# Tuning a minibinder against a Bacteroidota clan AA aspartic protease

The target is a clan AA aspartic protease from Bacteroidota, possibly a single domain of it: MGQVHAEIEIVNGEDVIQAQRGNLDIDEIKRIRITALVDTGAMHLSINENIQEYLQLPVIDSRRFQMANGKAIECLVVFPVTVHFQNRQANCSAVVLPGDAEPLLGVIPMEDMDVLIDPVRQELVVNPKHPDYAMHRI

The starting minibinder is: MRRREDETDEQRERRERREKRRYFRRMARRLLRYRRRNPDIDSDRILDFVRDWRRARDGLDLEDFKRFMRDFEKKLEEE

This is the structural model for those sequences.
């Protein structure tokens, strides 16, 4: 069993809104392509402080989270964050991990984007049952 | 009668933190524009620059931070 990584694009969702309102040029929307660890044991999208500060993602909260080693840390929560993977998109919150910690793609954004791990290839793929668009239960 | 400083130490530190944040945001916008001109630049490289800026912001006083950032800007222009 190996780790699965994915190339995703993190976009400042506030910029997207402002561009739709005509208050910001589309080419000024802050975005960056990153490699994230696909982690089905995590609920949330997690990014790090470098990504948050580069993109100027809006901080809406600060919460305590328990790390795998049992220690608690206080992390900023940012919203809205737009995530792109191939032809899929999610709009979600993200947890800001300290420093240059490895970003994590958790189950909430994965389900929103209708993506899953291909167990044979050990890679993130769009759900092959819905190759052209995400499909969700209501 | 007495002359007073216009700021307490706490007020000065808060102002300096705000100025560092403002300076940081301006540089991040420049880096965004640089990346548009250089779309193949590695994102890890961009994030390494940001990490260095954050360390400098946290470790330097305002004037040394400004000098660090100006020196960084010159290096980007020398591409």
């Amino acid at each position: 069993m190996g780790q699965v990584h994915a190339e995703i694009e993190i976009v400042n969702g506030e910029d997207v809104i402002q561009a739709q309102r005509g208050n910001l040029d589309i080419d000024e929307i802050k975005r960056i392509r990153i490699t994230a660890l696909v982690d089905t044991g995590a609920m949330h999208l997690s990014i790090n402080e470098n990504i948050q500060e580069y993109l100027q993602l809006p901080v809406i909260d600060s919460r305590r989270f328990q790390m795998a080693n049992g220690k608690a840390i206080e992390c900023l929560v940012v919203f809205p964050v737009t995530v792109h993977f191939q032809n899929r998109q999610a709009n979600c919150s993200a947890v800001v991990l300290p420093g240059d910690a490895e970003p994590l793609l958790g189950v909430i954004p994965m389900e929103d984007m209708d993506v899953l791990i291909d167990p044979v290839r050990q890679e993130l793929v769009v759900n092959p049952k819905h190759p052209d668009y995400a499909m969700h239960r209501i | 009668m007495r002359r007073r400083e216009d700021e307490t130490d706490e007020q000065r530190e808060r102002r300096e933190r705000r100025e560092k944040r403002r300076y940081f945001r301006r540089m991040a916008r420049r880096l965004l524009r640089y990346r548009r001109r250089n779309p193949d630049i590695d994102s890890d490289r961009i994030l390494d620059f940001v990490r260095d800026w954050r360390r400098a912001r946290d470790g330097l006083d305002l004037e040394d931070f400004k000098r660090f950032m100006r020196d960084f800007e010159k290096k980007l222009e020398e591409e």

Every structure and binding effect here comes from computation, and none has been measured in a laboratory.

## Arginine 35 to methionine, arginine 51 to tyrosine

What do these two binder substitutions do to affinity? They sharply reduce it, according to the prediction.

Arg35, on the binder's first helix, only grazes the target's Arg31, Ile32, Arg33 and Tyr54. Arg51, on the second helix, just reaches the target's Asn50 and Asp100. With both charges removed, the variant cannot be placed reliably, a loss that such faint contacts don't explain. The starting design remains the parent sequence.

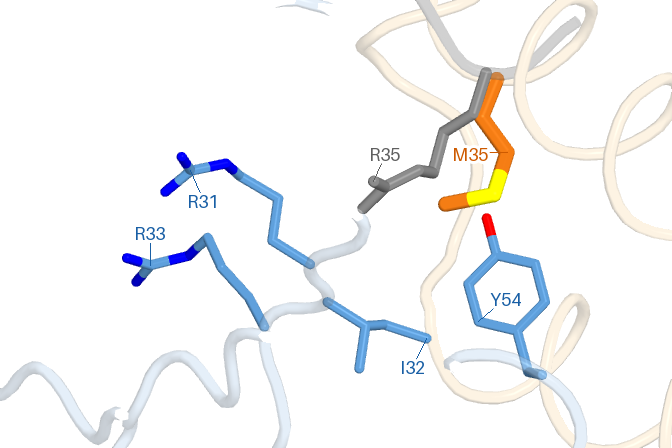
Arginine 35 to methionine, overlaid on the parent's pose near target Arg31, Ile32, Arg33 and Tyr54, with the old side chain gray, the new one orange and target residues blue. Dashes in these pictures mark polar contacts in a single prediction; some don't hold up in repeat predictions, and the text doesn't count them.

## Serine 43 to isoleucine, leucine 47 to threonine

How does this variant compare with the parent sequence? It is predicted to bind far worse, with no dependable pose.

Both positions lie on the second helix. Ser43 rests against the target's Ile32 and hydrogen-bonds to its Arg33 backbone, while Leu47 fits against the target's Ile32, Asn50 and Ile51. An isoleucine side chain cannot hydrogen-bond, and threonine is shorter and more polar than leucine, so either substitution could be responsible.

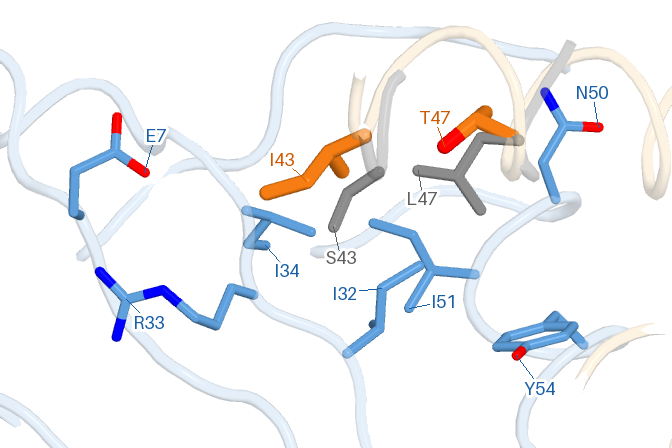
Serine 43 to isoleucine and leucine 47 to threonine, overlaid on the parent's pose near target Ile32, Arg33, Asn50 and Ile51.

## Arginine 35 to glutamine, serine 43 to aspartate

Should we expect this pair to boost binding? Yes, a boost is predicted.

Where Arg35 hardly touched, Gln35 hydrogen-bonds to the target's Arg31 backbone and to its Tyr54, which it also leans on. Asp43 keeps serine's contacts and adds packing and a salt bridge with the target's Arg33. The backbone of binder Ile41 gains a hydrogen bond to that same arginine.

Trading a positive charge for a neutral amide and adding an acid plausibly suits this arginine-bearing strand, though the credit can't be divided. This variant becomes the parent sequence.

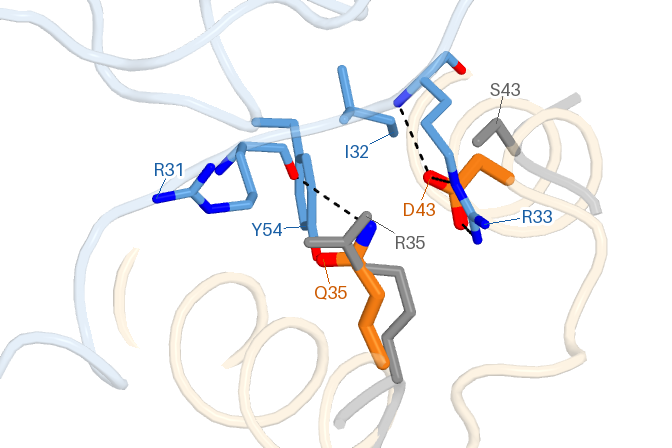
Arginine 35 to glutamine and serine 43 to aspartate, with target Arg31, Ile32, Arg33 and Tyr54.

## Arginine 51 to phenylalanine, arginine 57 to lysine

Is this variant an upgrade or a downgrade? A downgrade, in the model.

On the second helix, Phe51 sits more closely against the target's Asn50 and Asp100 than arginine did, and Lys57 preserves the salt bridge to the target's Glu53. However, binder Gln35 and Ile41 lose their hydrogen bonds to the target's Arg31 and Arg33, respectively. A nonpolar ring may be a poor partner for an amide and an acid, despite the added contact.

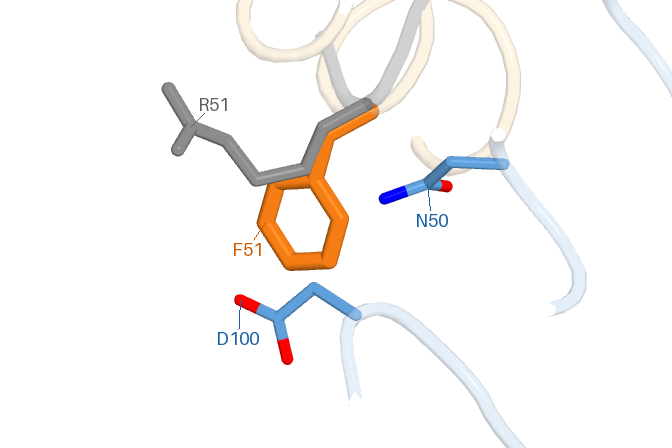
Arginine 51 to phenylalanine, with target Asn50 and Asp100.

## Phenylalanine 24 to tryptophan, arginine 36 to glutamine

What is the predicted effect of these first-helix substitutions? Negative, and strongly so.

Phe24 lay against the target's Glu53, which the bulkier tryptophan only brushes. Gln36 retains arginine's contacts with the target's Asp27 but gives up a salt bridge to its Glu28. Binder Arg25 also lets go of the target's Gln56. These modest losses don't clearly account for so large a drop.

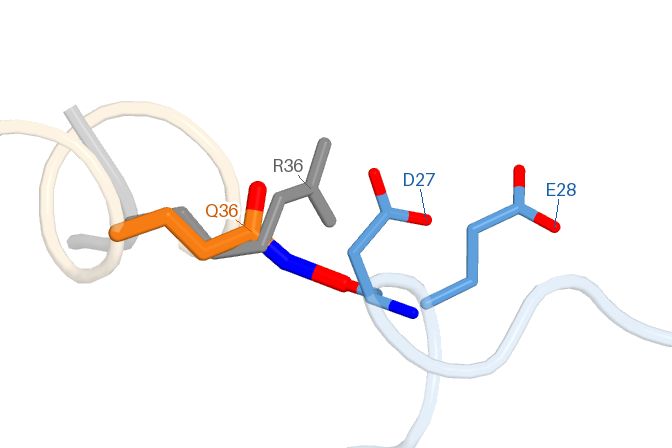
Arginine 36 to glutamine, with target Asp27 and Glu28.

## Alanine 28 to proline, leucine 47 to phenylalanine

Is this variant a gain or a loss for binding? Seemingly a heavy loss, as computed, with no trustworthy pose.

Binder Ala28 makes only glancing contact with the target's Tyr54, but it sits within the first helix, which proline could kink. Phenylalanine, meanwhile, may be too large for Leu47's place against the target's Ile32, Asn50 and Ile51.

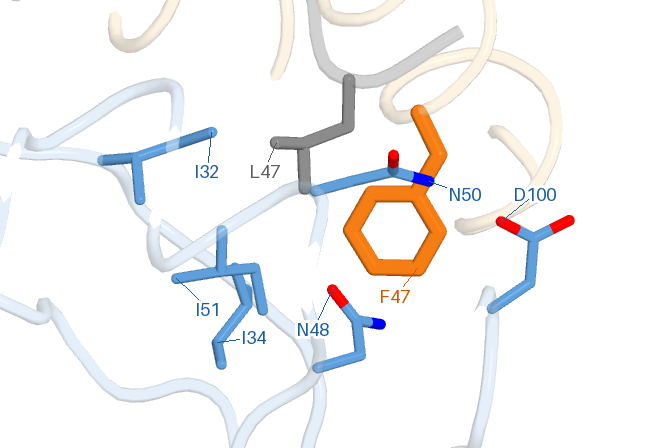
Leucine 47 to phenylalanine, with target Ile32, Ile34, Asn50 and Ile51.

## Alanine 28 to isoleucine, leucine 47 to glycine

What does this combination do to affinity? It greatly lowers the predicted affinity, and the binder's placement becomes uncertain.

Isoleucine adds bulk beside the target's Tyr54. Glycine removes the side chain that covered the target's Ile32 and Ile51, and it also tends to destabilize helices. That makes position 47 the likelier cause, although the two substitutions aren't separated here.

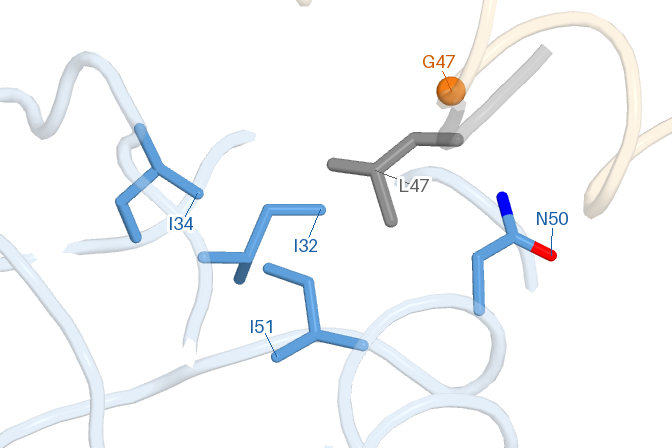
Leucine 47 to glycine, overlaid on the parent's pose near target Ile32, Asn50 and Ile51.

## Arginine 25 to tyrosine, leucine 32 to glutamate

How does the binder fare against the parent sequence after these substitutions? Its modelled binding is much worse.

The first helix rearranges its contacts. Tyr25 still touches the target's Gln56 but hydrogen-bonds to the target's Glu53 backbone instead. Leu32 rested on the target's Lys30, whereas Glu32 meets its Arg31 without forming a salt bridge.

Binder Ala28 gains contacts with the target's Tyr54, and Gln35 finds the target's Arg33 backbone. But Gln35 loses both earlier hydrogen bonds, and binder Arg36 loses its bond to the target's Asp27. The new arrangement appears to be a poor trade.

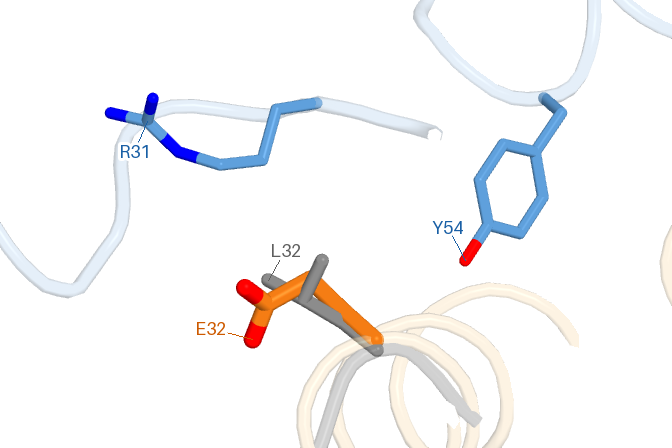
Leucine 32 to glutamate, with the parent overlaid on the new pose near target Arg31 and Tyr54.

## Glutamine 35 to tryptophan, arginine 51 to threonine

Is a boost in binding likely here? No, expect a steep decline, with no convincing pose predicted.

Tryptophan is probably too bulky to reproduce Gln35's hydrogen bonds to the target's Arg31 backbone and Tyr54. Threonine removes a positive charge near the target's Asp100. All three variants so far that replace Arg51 have lost ground, but each carried a second substitution.

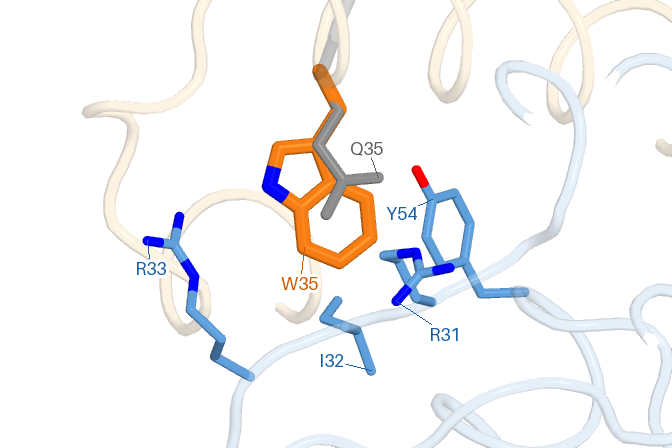
Glutamine 35 to tryptophan, overlaid on the parent's pose near target Arg31, Ile32, Arg33 and Tyr54.

## Isoleucine 41 to leucine, aspartate 43 to glutamate

Does this variant count as an upgrade or a downgrade? Neither; the prediction is a sideways move.

Leu41, in the loop between the helices, loses isoleucine's backbone hydrogen bond to the target's Arg33. Glu43 also drops a hydrogen bond to that residue but keeps the salt bridge and packing. Binder Ile46 slips off the target's Ile32, while the binder's own Arg33 pairs with the target's Glu28. The charge at 43 may matter more than those hydrogen bonds. The parent sequence is kept.

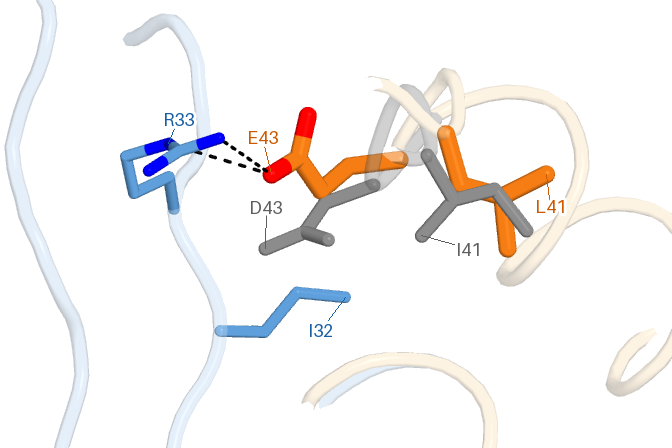
Isoleucine 41 to leucine and aspartate 43 to glutamate, with target Ile32 and Arg33.

## Phenylalanine 24 to glutamine, glutamate 79 to asparagine

What is the computed effect on binding? Neutral.

Gln24 lies against the target's Glu53, as phenylalanine did, and adds a hydrogen bond to its backbone. Binder Ala28 takes over from Arg25 in touching the target's Gln56. Position 79, at the binder's tail, makes no lasting contact either way. Position 24 apparently needs no aromatic ring, but neither substitution is carried forward.

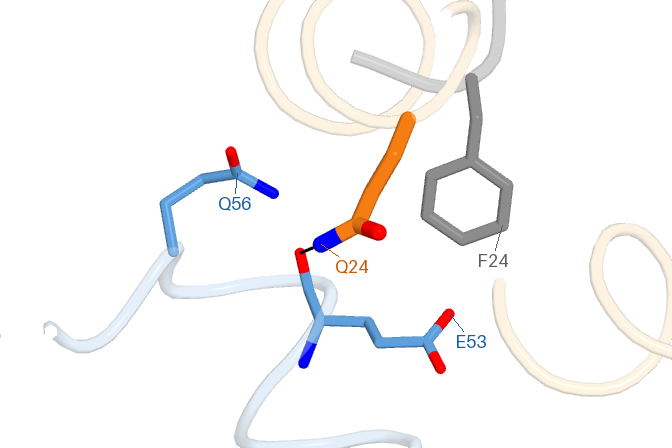
Phenylalanine 24 to glutamine, with target Glu53 and Gln56.

## Isoleucine 41 to glutamine, valine 50 to glutamine

Do these two glutamines bring a gain or a loss? Seemingly a large loss, and the model settles on no clear pose.

Binder Ile41 reaches the target's Arg33 through its backbone, which glutamine also has. Val50, on the second helix, uses its small nonpolar side chain to nestle against the target's Asn50 and Tyr54. A longer, polar group may not fit there, making position 50 the stronger suspect.

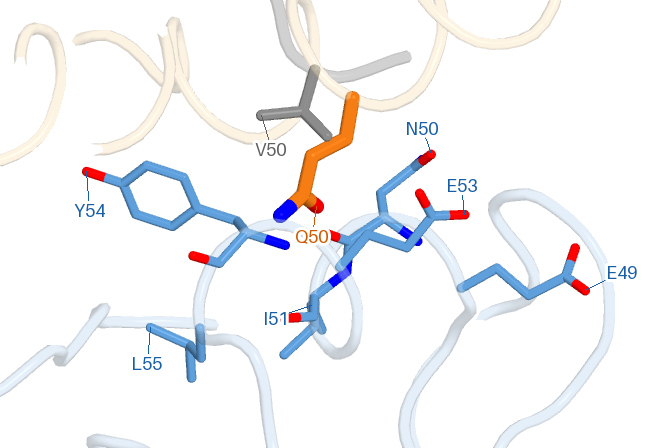
Valine 50 to glutamine, overlaid on the parent's pose near target Asn50, Ile51 and Tyr54.

## Arginine 36 to glutamine, leucine 47 to arginine

What happens to affinity with this pair? The predicted affinity falls steeply, and no reliable complex emerges.

Gln36 removes the charge that paired with the target's Glu28. Probably more seriously, Arg47 puts a long, charged side chain where leucine met the target's nonpolar Ile32 and Ile51. Smaller, aromatic and charged replacements for Leu47 have now all accompanied large drops.

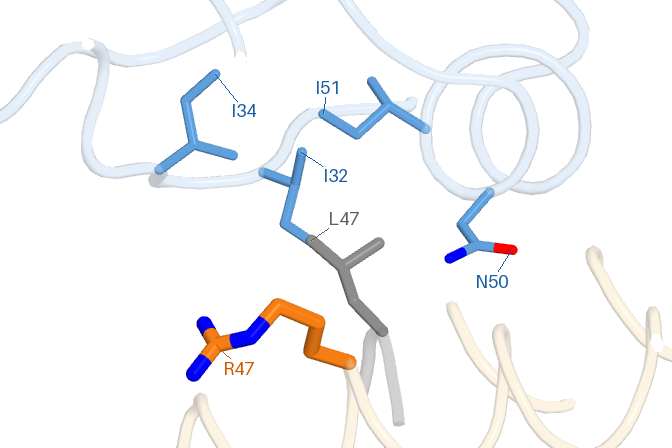
Leucine 47 to arginine, overlaid on the parent's pose near target Ile32, Asn50 and Ile51.

## Leucine 31 to isoleucine, aspartate 43 to leucine

How does this variant measure up to the parent sequence? It is expected to bind far worse, and its pose is unresolved.

Leu31, on the first helix, presses against the target's Tyr54, and isoleucine's branching near the backbone could disturb that fit. Leu43 can supply neither aspartate's salt bridge nor its side-chain hydrogen bonding to the target's Arg33.

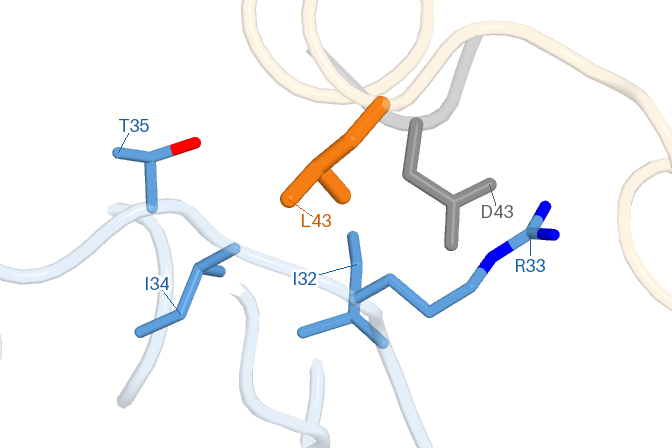
Aspartate 43 to leucine, overlaid on the parent's pose near target Ile32, Arg33 and Ile34.

## Arginine 36 to isoleucine, aspartate 43 to glutamate

Should we expect stronger binding from this pair? No, the prediction is for essentially no change.

Ile36 only skims the target's Asp27, giving up arginine's hydrogen bond there and its salt bridge to the target's Glu28. Glu43 again keeps the salt bridge to the target's Arg33, though both it and binder Ile41 lose their hydrogen bonds to that residue. Arg36 therefore looks dispensable, which shifts suspicion for the earlier Gln36 variants toward their partners, Trp24 and Arg47. The parent sequence stays.

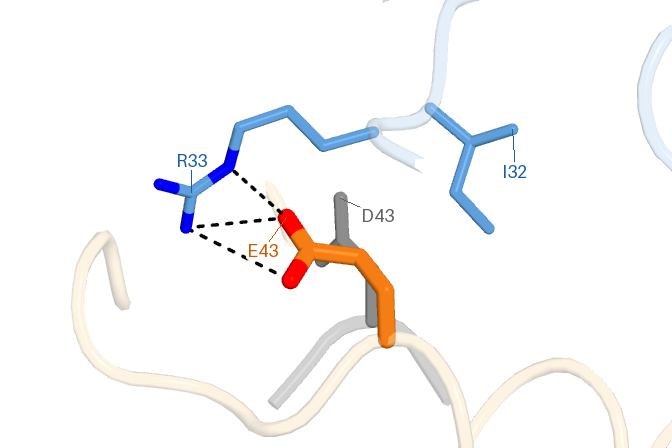
Aspartate 43 to glutamate, with target Ile32 and Arg33.

## Arginine 36 to aspartate, arginine 54 to isoleucine

Upgrade or downgrade? A major predicted downgrade, without a credible pose.

Binder Arg54, on the second helix, forms salt bridges with the target's Glu49 and Glu53, hydrogen-bonds to its Asn50 and lies against all three. Isoleucine can make none of those polar interactions. Asp36 may add to the damage by facing the target's acidic Asp27 and Glu28 with a like charge.

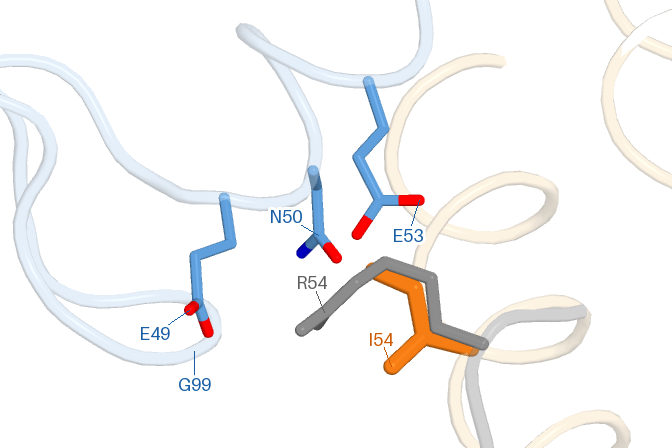
Arginine 54 to isoleucine, overlaid on the parent's pose near target Glu49, Asn50 and Glu53.

## Phenylalanine 24 to leucine, aspartate 43 to leucine

What is the modelled effect of these two leucines? Very negative, leaving the binder's position in doubt.

Leu24 replaces the ring beside the target's Glu53, at a position that tolerated glutamine. Leu43 again removes the acid paired with the target's Arg33. Since both Leu43 variants and the Ile43 variant fare badly, this position probably needs a polar side chain.

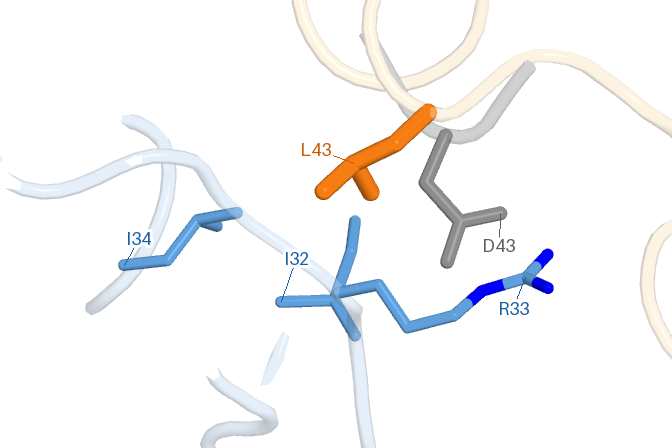
Aspartate 43 to leucine, overlaid on the parent's pose near target Ile32, Arg33 and Ile34.

## Arginine 54 to leucine, arginine 57 to lysine

Is this pair a gain or a loss? Seemingly a severe loss, as the prediction yields no firm pose.

Lys57 maintained the salt bridge to the target's Glu53 in an earlier variant, so Leu54 is the more probable cause. Like isoleucine, it leaves the target's Glu49 and Glu53 without the arginine that bridged them.

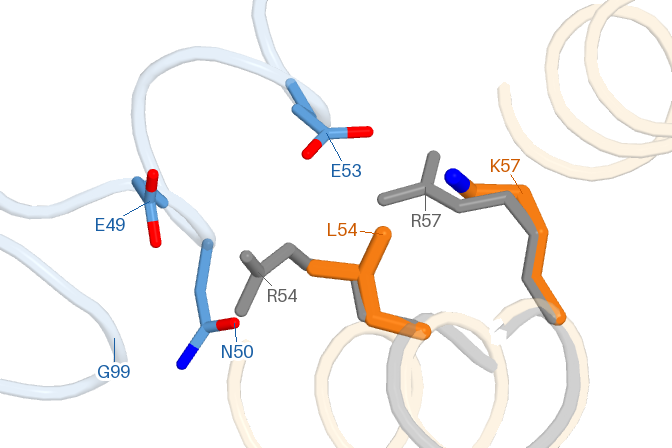
Arginine 54 to leucine and arginine 57 to lysine, overlaid on the parent's pose near target Glu49, Asn50 and Glu53.

## Alanine 28 to isoleucine, leucine 32 to histidine

What do these first-helix substitutions do to affinity? They raise it, according to the prediction.

Ile28 packs against the target's Tyr54, which alanine scarcely reached. His32 keeps leucine's contact with the target's Lys30 and also engages Tyr54, through packing and hydrogen bonds to its backbone and side chain. Binder Arg55 gains a salt bridge to the target's Asp100, while Arg25 releases the target's Gln56 and Arg36 loses its hydrogen bond to the target's Asp27.

Enclosing the tyrosine more fully probably outweighs those losses, though neither substitution is tested alone. The result also points to Gly47 as the problem in the earlier Ile28 variant. Both substitutions are kept.

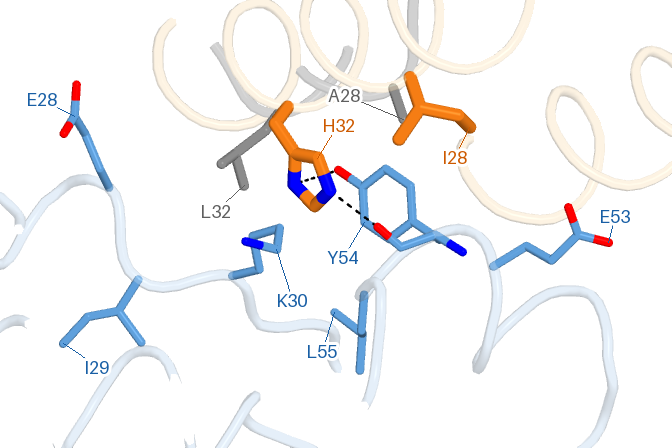
Alanine 28 to isoleucine and leucine 32 to histidine, with target Lys30, Glu53, Tyr54 and Leu55.

## What this target wants from a binder

The best design carries Ile28, His32, Gln35 and Asp43. It has a confidently modelled interface and is predicted to bind far better than the starting design: MRRREDETDEQRERRERREKRRYFRRMIRRLHRYQRRNPDIDDDRILDFVRDWRRARDGLDLEDFKRFMRDFEKKLEEE

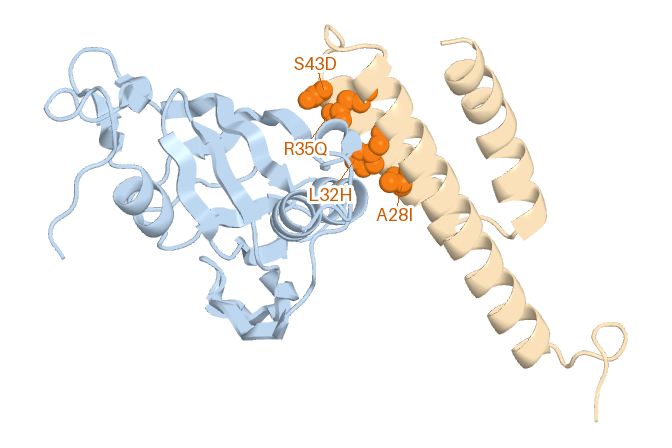
The final complex, with the target pale blue, the binder pale orange and the side chains that differ from the start as orange spheres.

Because substitutions came in pairs, the lessons for single positions are inferences. The predictions favor surrounding the target's Tyr54 with nonpolar side chains from binder Ile28, Leu31, Ile46 and Val50, plus hydrogen bonds from His32 and Gln35. Next door, they favor leucine at binder position 47, covering the target's Ile32 and Ile51.

Around this core, they favor complementary charges: aspartate or glutamate at binder position 43 for the target's Arg33, and arginine at 54 for the target's Glu49 and Glu53. Binder Arg55 and Arg57 add salt bridges to the target's Asp100 and Glu53, and Arg51 seems worth keeping. Binder positions 24, 36, 41 and 79 each tolerate at least one replacement.

The predictions argue against nonpolar side chains at binder positions 43 and 54, replacing Leu47, and glutamine at 50. They also suggest avoiding proline in the first helix, tryptophan at 24 or 35, and acids at 32 or 36.